# Recognition of a LuxR-type helix-turn-helix domain by a nanobody

## The target and its site

The target is a HTH luxR-type domain-containing protein from unclassified Candidatus Gastranaerophilales, and the chain used here may be only one domain of it. Domains of this family typically bind DNA. The binder is a nanobody of 124 residues, numbered sequentially along the chain rather than by an antibody scheme. All structures and outcomes below are computed, not measured, so experiments could disagree with them.

Target sequence: MLGHEITNVKRENSKSILTGRELEYLSLASIGCENKMIGTILTVSKATVKKTFETVFVKLHARNRAHAVTIAFVHNILSEEIIRNITDKYSEKLQKYFYQD

Starting nanobody sequence: QVQLQESGGGLVQAGGSLRLSCATSTHLSSRYTVAWFRQAPGKEREFVAVLKLIYLITDYANSVKNRFTISRDNAKNTVYLQMNSLKPEDTAVYYCAAVEGDDDDYGPEYFDNWGQGTQVTVSS

Folding the sequences together gives this model.
Amino acid sequence: MLGHEITNVKRENSKSILTGRELEYLSLASIGCENKMIGTILTVSKATVKKTFETVFVKLHARNRAHAVTIAFVHNILSEEIIRNITDKYSEKLQKYFYQD
Amino acid sequence: QVQLQESGGGLVQAGGSLRLSCATSTHLSSRYTVAWFRQAPGKEREFVAVLKLIYLITDYANSVKNRFTISRDNAKNTVYLQMNSLKPEDTAVYYCAAVEGDDDDYGPEYFDNWGQGTQVTVSS
Repeated sequence: MLGHEITNVKRENSKSILTGRELEYLSLASIGCENKMIGTILTVSKATVKKTFETVFVKLHARNRAHAVTIAFVHNILSEEIIRNITDKYSEKLQKYFYQD
Repeated sequence: QVQLQESGGGLVQAGGSLRLSCATSTHLSSRYTVAWFRQAPGKEREFVAVLKLIYLITDYANSVKNRFTISRDNAKNTVYLQMNSLKPEDTAVYYCAAVEGDDDDYGPEYFDNWGQGTQVTVSS
């Protein structure tokens, strides 16, 4: 069973395993955002954040958030470029949380 | 408006390969979606492949899956369509298209910037 958790992620070459929205959640988590902050940035409830991560963990065969981030990087589902694109999309809200004027 | 120009079309034998290029007049921000469409004589323009630049997510028409690959060279403002294992039914004018957005609708009416097309002819 453990082999399926890691090796099955990289079989598809025509369609991404995660949706764009799911990548937004995972990218924000990867830079240290907690569920409350993710909900504020993405304008969704904390319940939605939790449910979305549960879906992401199933899709990646991940046991937790750290495992999900690692799987996504190892299989090029997540990358430095994707994280930069997403943080740029939400840069104003992220600046408010990290760099208040 | 972003200007798009396709190149790389031509005549190729079945089973062969071609790489199409879509040059953009300016750097496309990550908010853009770029797609390839094709139109055979007497048929409607049909979706081939899409690249959502913000997520680097790609998607393909079922007829070209595992044969075609869309990609991007960020340094050259160019999007590519690598076409392998070409078949006579791939014969068409291929169009590059772009829109600012990340919607999941890949209909041609969703795109507001189009190239002039490049002819691909696959002989049997």

The site on the target combines two helical stretches, one with Gly20, Leu23 and Glu24, the other running from Glu81 to Lys89, with nearby loop residues such as Ser16, Leu18, Thr19 and Ser79. Greasy side chains (Leu23, Ile82, Ile86) lie among charged ones (Glu24, Glu81, Asp88, Lys89).

In the starting design, CDR2 supplies most of the contact. Binder Tyr55 packs against target Gly20, Leu23, Glu24 and Ile86 and hydrogen-bonds to Glu24. Leu56 covers Glu81 and Ile82, while Ile57 lies on Ser16 and Leu23. The backbones of Leu53 and Ile54 hydrogen-bond to Asn85. From CDR3, Asp102 forms a salt bridge with Lys89 but also sits near the like-charged Glu24.

## CDR1 beside Asn85 and Asp88

The first mutant carries S30Y in CDR1, T58E in CDR2 and F111Y in CDR3. In the starting design, Ser30 packs on target Asn85, Thr58 only grazes Ser14, Lys15 and Ser16, and Phe111 has no steady contact. Re: S30Y, T58E and F111Y on this binder, the model expects it to bind the target more tightly, and the mutant becomes the running best. Tyr30 now reaches both Asn85 and Asp88, with a hydrogen bond to Asp88, and the neighbouring Arg31 gains a salt bridge with Asp88. Glu58 and Tyr111 add little visible contact. The larger, polar-tipped Tyr30 probably helps, though the three changes are not separated.

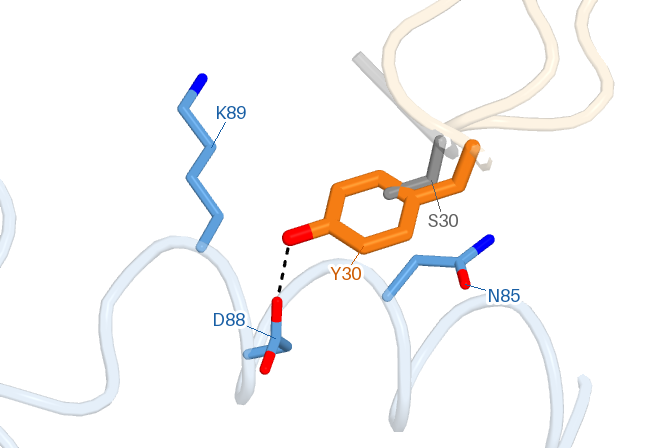
S30Y, with target residues Asn85, Asp88 and Lys89; the old side chain is gray, the new one orange and the target's residues blue. Throughout, dashed lines are the polar contacts of just the one model drawn; only those that persist from model to model count as bonds in the text.

The next mutant makes R31N, L53I and I54T. Arg31 holds the salt bridge with Asp88, Leu53 gives its backbone hydrogen bond to Asn85, and Ile54 does the same while its side chain packs on Lys89. Owing to these changes, the complex is predicted to weaken greatly, and the running best stands. Both backbone bonds to Asn85 survive, but Asn31 has no steady contact and Thr54 no longer packs on Lys89. Tyr30 shifts its contacts, gaining Lys89 and losing its hydrogen bond to Asp88. A likely contributor is the loss of positive charge opposite Asp88, since asparagine cannot form that salt bridge.

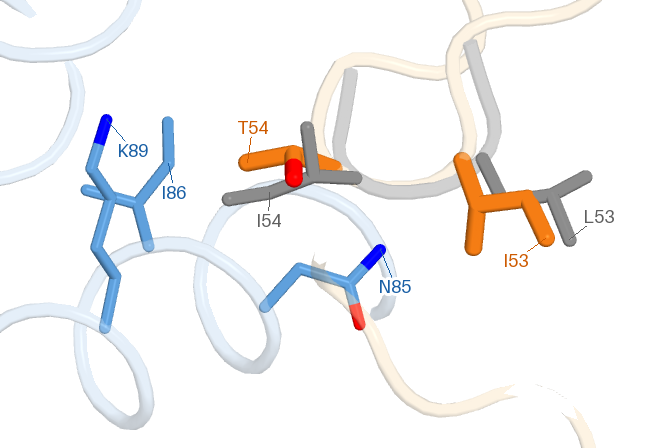
I54T and L53I, with target residues Asn85, Ile86 and Lys89.

## The CDR2 face

This mutant combines Y30S, I54L and L56F. Tyr30 touches Asn85 and Asp88, Ile54 lies on Lys89, and Leu56 covers Ile82. If one makes these changes in this binder, predicted binding to the target goes down sharply; the running best is kept. The model finds no dependable placement for the mutant, so no new contacts can be read. Serine is too small to replace the reach of Tyr30, which may matter here, but the two CDR2 changes could be equally responsible.

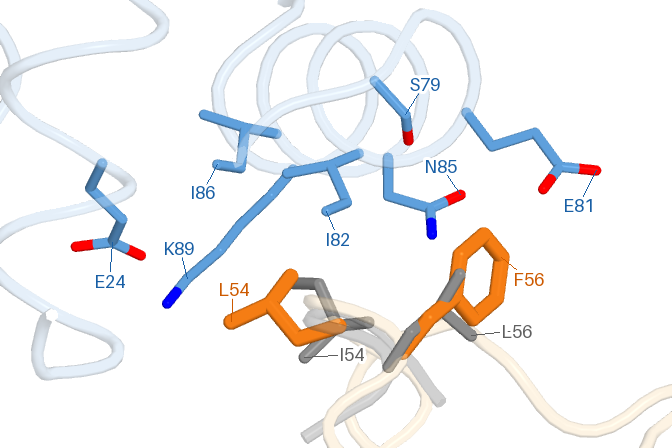
I54L and L56F, with target residues Glu24, Ser79, Glu81, Ile82, Asn85, Ile86 and Lys89.

Y30F, Y55Q and E58V come next. Besides Tyr30 on Asn85 and Asp88, they alter Tyr55, which spans Gly20, Leu23, Glu24 and Ile86, and Glu58, which makes only slight contact with Lys15 and Ser16. The combination is worth a look, because it is predicted to impair binding to the target severely, leaving the running best in place. Its pose is too uncertain to interpret. Glutamine lacks the aromatic ring of Tyr55, a plausible cost on a site containing Leu23 and Ile86.

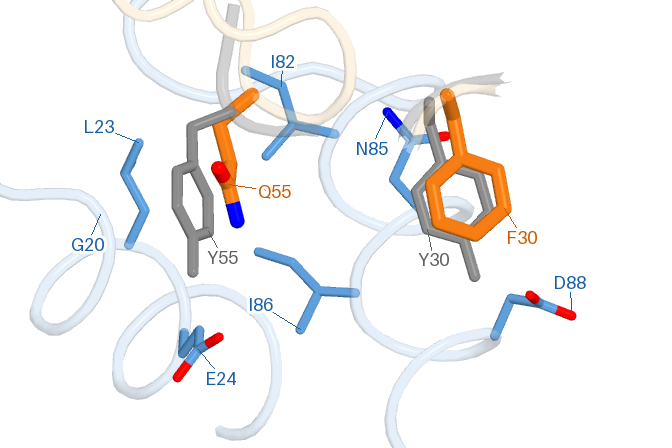
Y30F and Y55Q, laid onto the earlier design's pose, with target residues Gly20, Leu23, Glu24, Ile82, Asn85, Ile86 and Asp88.

A further mutant carries L53I, I54D and I57P. Leu53 and Ile54 supply the backbone bonds to Asn85, Ile54 also packs on Lys89, and Ile57 rests on Thr19 and Leu23. Re: L53I, I54D and I57P on this binder, the prediction is that it binds the target far more loosely, so the running best is unchanged. No reliable interface emerges. Proline restricts the backbone and aspartate replaces a greasy side chain with a charged one; either could disturb CDR2, and the mutant does not tell them apart.

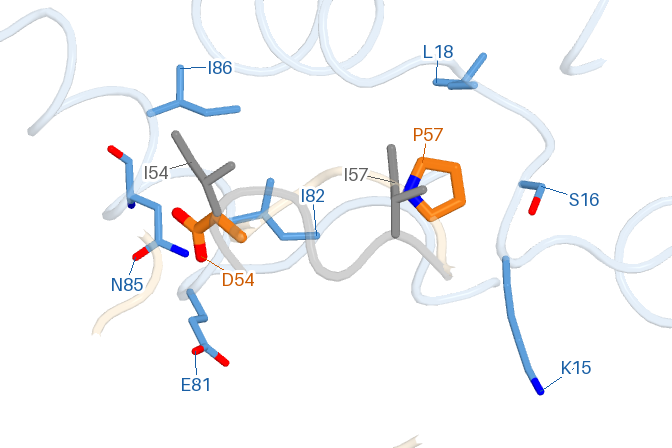
I57P and I54D, laid onto the earlier design's pose, with target residues Lys15, Ser16, Leu18, Glu81, Ile82, Asn85 and Ile86.

Y30K, I54E, I57K and E58P are made together in the following mutant. The old residues are Tyr30 on Asn85 and Asp88, Ile54 on Lys89, Ile57 on Thr19 and Leu23, and the lightly engaged Glu58. Owing to these four changes, the complex weakens drastically in the model, and the running best carries forward. The predicted placement is again untrustworthy. Two greasy CDR2 side chains become charged, and burying charge beside a residue such as Leu23 is usually costly, which may explain part of the loss.

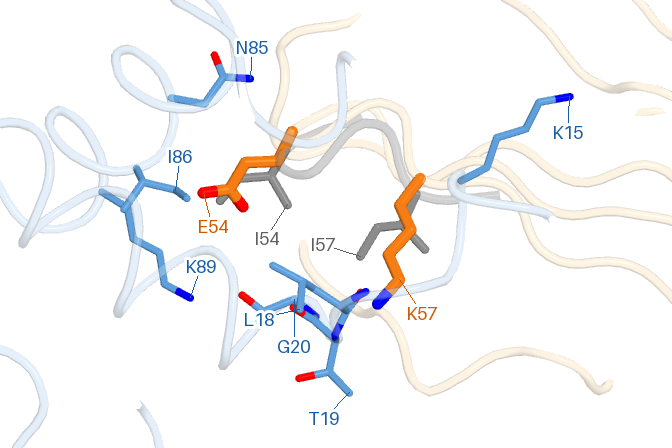
I57K and I54E, laid onto the earlier design's pose, with target residues Lys15, Leu18, Thr19, Gly20, Asn85, Ile86 and Lys89.

Y30N, Y55G and L56V define another mutant. They alter the Asn85 and Asp88 contacts of Tyr30, the broad contact of Tyr55 with its hydrogen bond to Glu24, and the packing of Leu56 on Ile82. If one makes these changes, predicted binding falls a long way, and the running best remains. No contacts can be assigned with confidence. All three side chains shrink, and glycine removes the Tyr55 side chain entirely, so lost contact area is the probable cause.

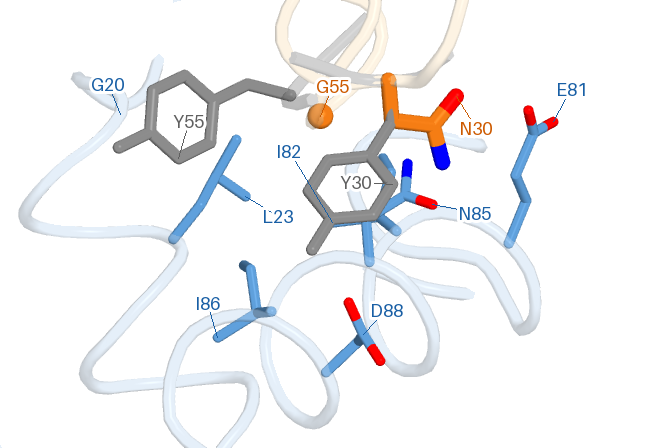
Y55G and Y30N, laid onto the earlier design's pose, with target residues Gly20, Leu23, Glu81, Ile82, Asn85, Ile86 and Asp88.

Next, Y30W, Y55N, I57L and E58D replace the same Tyr30 and Tyr55 contacts, the packing of Ile57 on Thr19 and Leu23, and the marginal touch of Glu58. This set is worth a look, because it is predicted to impair binding clearly, though not drastically; the running best holds. Here the pose is readable. Trp30 packs on Asn85, Asp88 and Lys89 but makes no hydrogen bond to Asp88, and the Arg31 salt bridge is gone. Asn55 keeps only Leu23, as does Leu57, while Asp58 now packs on Lys15 and Ile54 gains Asn85 and Ile86. The small, polar Asn55 probably gives up more than these gains return.

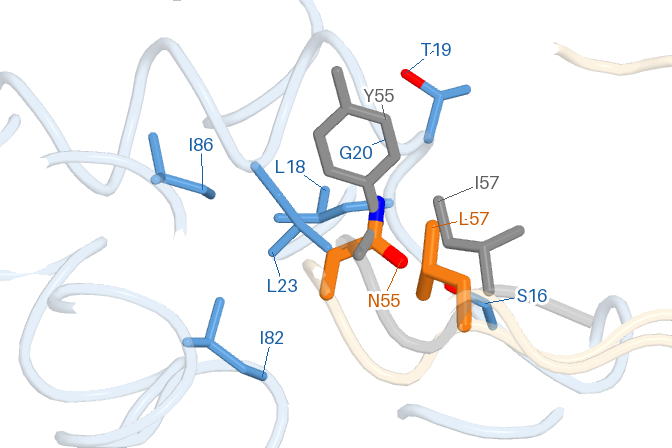
Y55N and I57L, with target residues Ser16, Leu18, Thr19, Gly20, Leu23, Ile82 and Ile86.

The mutant with I54M, Y55R and D102W reaches into CDR3 as well. Ile54 packs on Lys89, Tyr55 covers the Leu23 and Ile86 region, and Asp102 forms its salt bridge with Lys89. Re: I54M, Y55R and D102W on this binder, the model has it holding the target much less tightly, and the running best is retained. The interface cannot be resolved. Tryptophan has no negative charge to pair with Lys89, a likely but unisolated part of the loss.

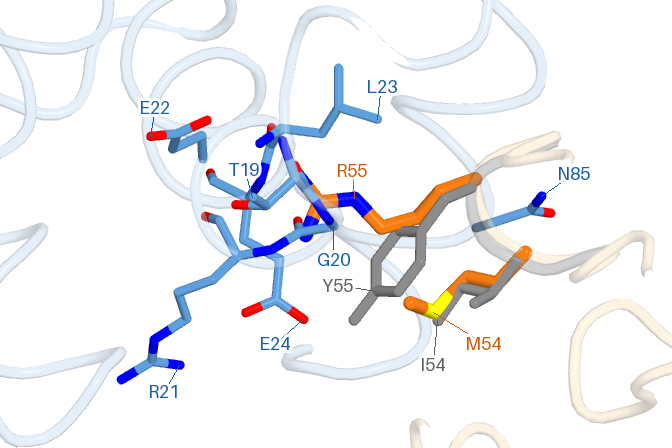
Y55R and I54M, laid onto the earlier design's pose, with target residues Thr19, Gly20, Arg21, Glu22, Leu23, Glu24 and Asn85.

## Positions without steady contact

K52Q in CDR2 is joined by D103N, D105G and Y110D in CDR3. None of the four old residues has a steady contact with the target. Owing to these changes, the complex is predicted to strengthen, and this mutant becomes the running best. The new residues touch nothing steadily either; the one reported gain is Tyr30 packing on Lys89. The contacts do not explain how changes at these positions produce the improvement.

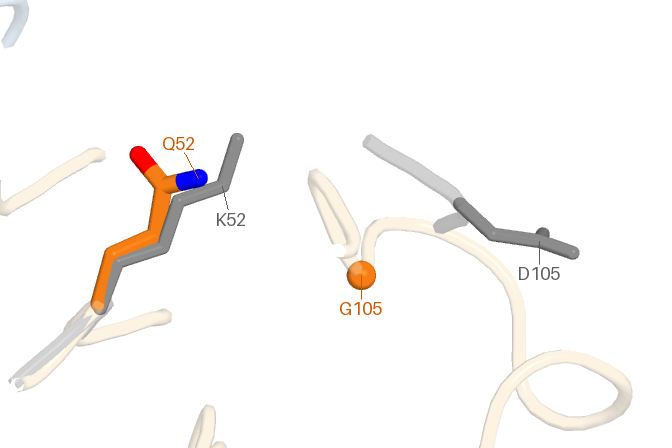
K52Q and D105G, with no target residue close enough to be drawn.

T33S in CDR1 and G101S and D104G in CDR3 also replace residues that have no steady contact. If one makes these changes in the running best, predicted binding goes up, and the mutant takes over as the running best. Ser33, Ser101 and Gly104 remain without steady contact, so the interface offers no reason for the gain.

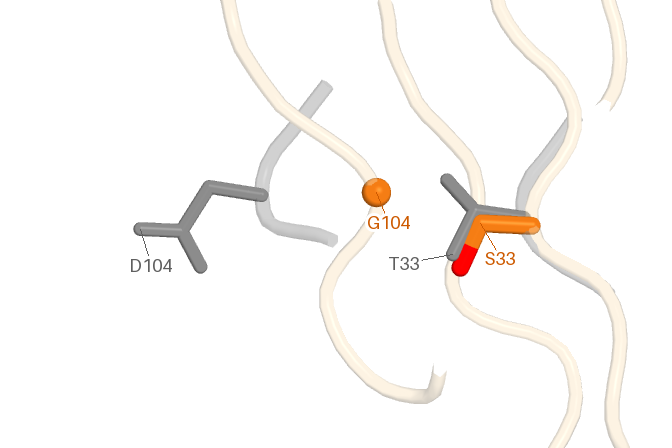
D104G and T33S, with no target residue close enough to be drawn.

## CDR1, CDR2 and Asp102 together

In this running best, Tyr30 packs on Asn85, Asp88 and Lys89 and hydrogen-bonds to Asp88 and to the backbone of Lys89. The next mutant changes it with Y30S, alongside L56G, which affects packing on Glu81 and Ile82, and G104D, at a position without steady contact. The set is worth a look, because it is predicted to impair binding heavily, and the running best stays. No firm pose results. Ser30 and Asp104 both occur in the starting design, so suspicion falls on L56G, which strips away a greasy side chain, although the surrounding sequence has changed since.

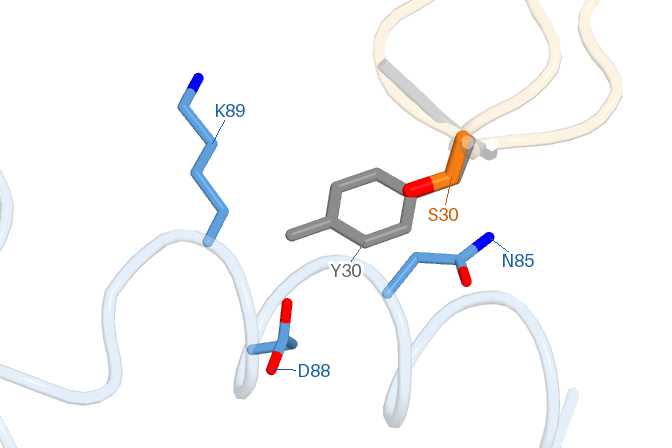
Y30S, laid onto the earlier design's pose, with target residues Asn85, Asp88 and Lys89.

Y30F, Y55L, L56A and D102W together alter the Tyr30 contacts, the Tyr55 contact and its bond to Glu24, the cover of Leu56 over Glu81 and Ile82, and the Asp102 salt bridge with Lys89. Re: these four changes on this binder, far looser binding is predicted, and the running best is kept. The model commits to no interface. Polar groups are lost at three positions and bulk at the fourth, so several causes may overlap.

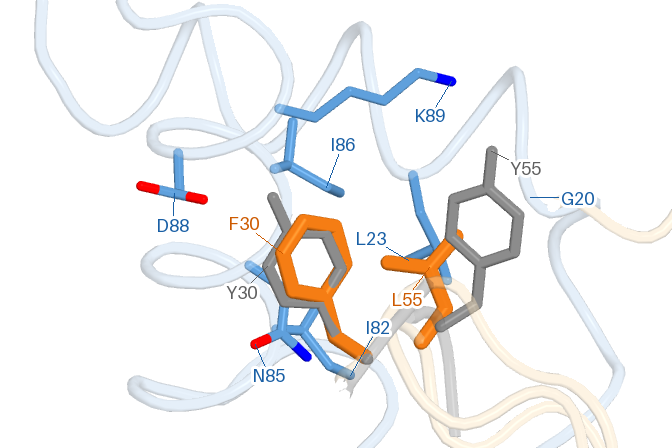
Y55L and Y30F, laid onto the earlier design's pose, with target residues Gly20, Leu23, Ile82, Asn85, Ile86, Asp88 and Lys89.

Y30S and L56G recur with E58T, where Glu58 only skims Ser16. Owing to this combination, the complex is expected to weaken greatly, and the running best is unaltered. Its placement is unclear. Ser30 and Thr58 are both starting residues, so the missing Leu56 side chain is again the likelier problem, without being proven.

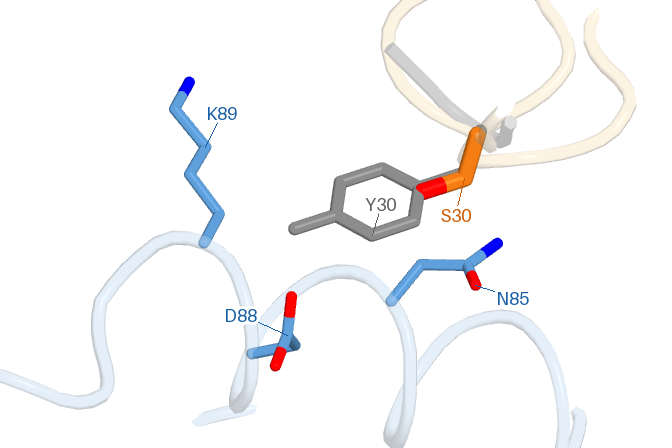
Y30S, laid onto the earlier design's pose, with target residues Asn85, Asp88 and Lys89.

Y55L, E58M and D102I replace the Tyr55 contact, the slight Glu58 contact and the Asp102 salt bridge. If one makes them, predicted binding drops steeply; the running best persists. No contacts are dependable. Leucine and isoleucine are greasy but cannot replace the bond to Glu24 or the charge facing Lys89, which plausibly matters.

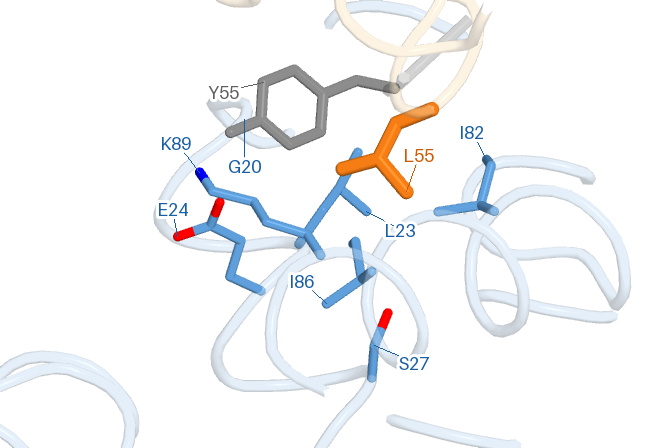
Y55L, laid onto the earlier design's pose, with target residues Gly20, Leu23, Glu24, Ser27, Ile82, Ile86 and Lys89.

L53V, I54Y and D102E act on the two residues with backbone bonds to Asn85 and on the partner of Lys89. The mutant is worth a look, because it is predicted to impair binding strongly, and the running best stays. No settled interface appears. D102E preserves the charge but lengthens the side chain, so charge alone may not suffice; the CDR2 changes leave this open.

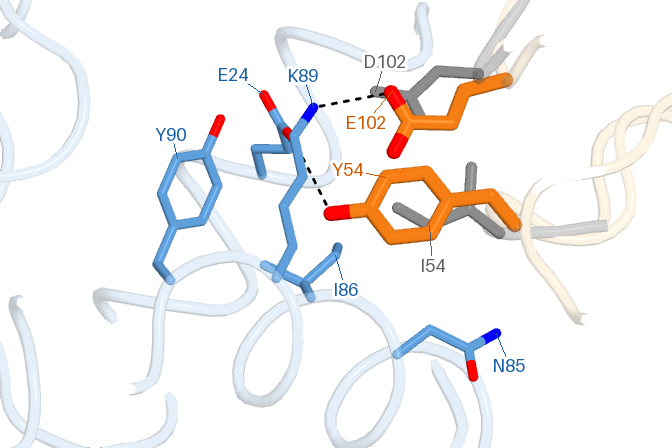
I54Y and D102E, with target residues Glu24, Asn85, Ile86, Lys89 and Tyr90.

L53Q, Y55L and L56G alter three CDR2 neighbours: Leu53 with its backbone bond to Asn85, Tyr55 on the Leu23 and Ile86 region, and Leu56 on Glu81 and Ile82. Re: these changes on this binder, the prediction is much looser binding, and the running best is not replaced. The pose is not credible enough to read. Loss of the Tyr55 ring and the Leu56 side chain together probably leaves the greasy patch poorly covered.

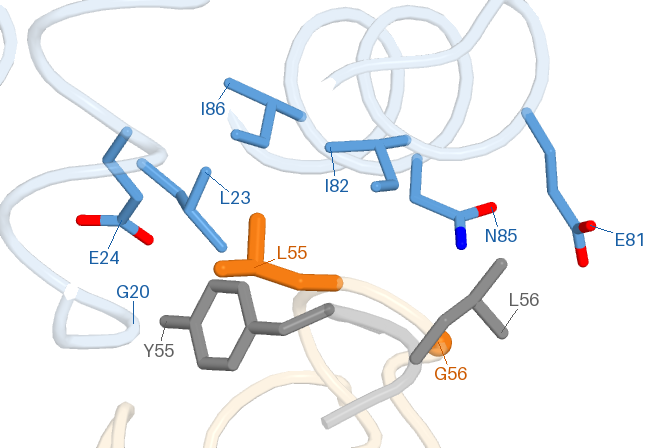
Y55L and L56G, with target residues Gly20, Leu23, Glu24, Glu81, Ile82, Asn85 and Ile86.

Y55F, E58L and D102E alter Tyr55 with its hydrogen bond to Glu24, the faintly engaged Glu58, and Asp102 opposite Lys89. Owing to these changes, the complex weakens profoundly by prediction, and the running best is kept. No reliable contacts form. Phenylalanine retains the ring but not the hydroxyl, so the lost bond to Glu24 may contribute, with D102E an equally open possibility.

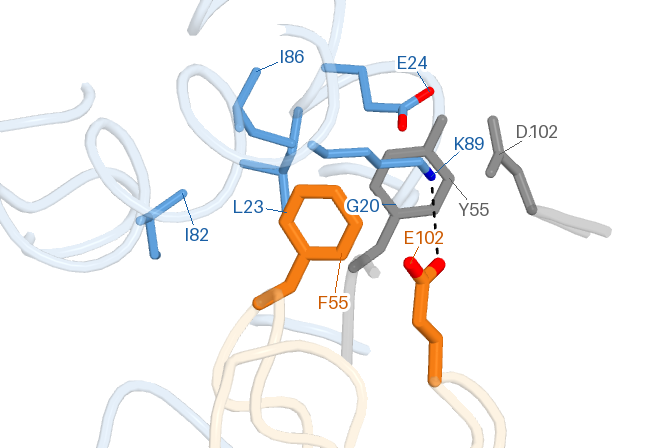
Y55F and D102E, with target residues Gly20, Leu23, Glu24, Ile82, Ile86 and Lys89.

## The assembled complex

The overall best is the mutant that adds T33S, G101S and D104G to the two earlier sets of favorable changes. It is predicted to bind far better than the starting design.

Final nanobody sequence: QVQLQESGGGLVQAGGSLRLSCATSTHLSYRYSVAWFRQAPGKEREFVAVLQLIYLIEDYANSVKNRFTISRDNAKNTVYLQMNSLKPEDTAVYYCAAVESDNGGYGPEDYDNWGQGTQVTVSS

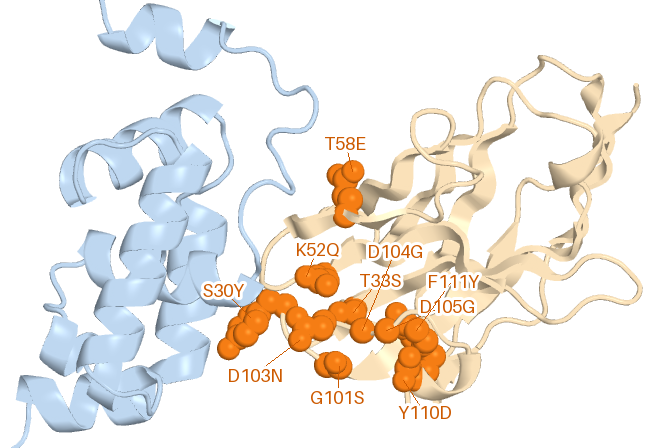
The whole final complex, with the target pale blue, the binder pale orange and the side chains that differ from the start as orange spheres.

## What this target wants from a binder

The predictions favor a CDR2 that covers the greasy patch and is flanked by matched polar contacts. At position 55, tyrosine supplies both a ring for Leu23 and Ile86 and a hydrogen bond to Glu24; every replacement tried, whether polar, charged, greasy or aromatic, sits in a weaker mutant. At 56, leucine is favored over larger or smaller side chains, and glycine looks especially doubtful. Greasy residues also suit 54 and 57, where charge and proline appear only in failures, though always in company.

At position 30, tyrosine is the preferred choice for reaching Asn85, Asp88 and Lys89. Serine is tolerated in the starting design, so it is not necessarily fatal. Arginine at 31 suits Asp88, and aspartate at 102 suits Lys89 despite lying near Glu24; even glutamate at 102 appears only in weaker mutants.

Leu53 is best left alone, since its backbone bonds to Asn85 and no substitute there accompanies a gain. Position 58 touches little, and its role remains unclear. Changes away from the contact surface can also accompany predicted gains, for reasons the contacts do not reveal. Because changes were made in groups, these preferences are guides rather than proofs, and testing them one at a time would sharpen them.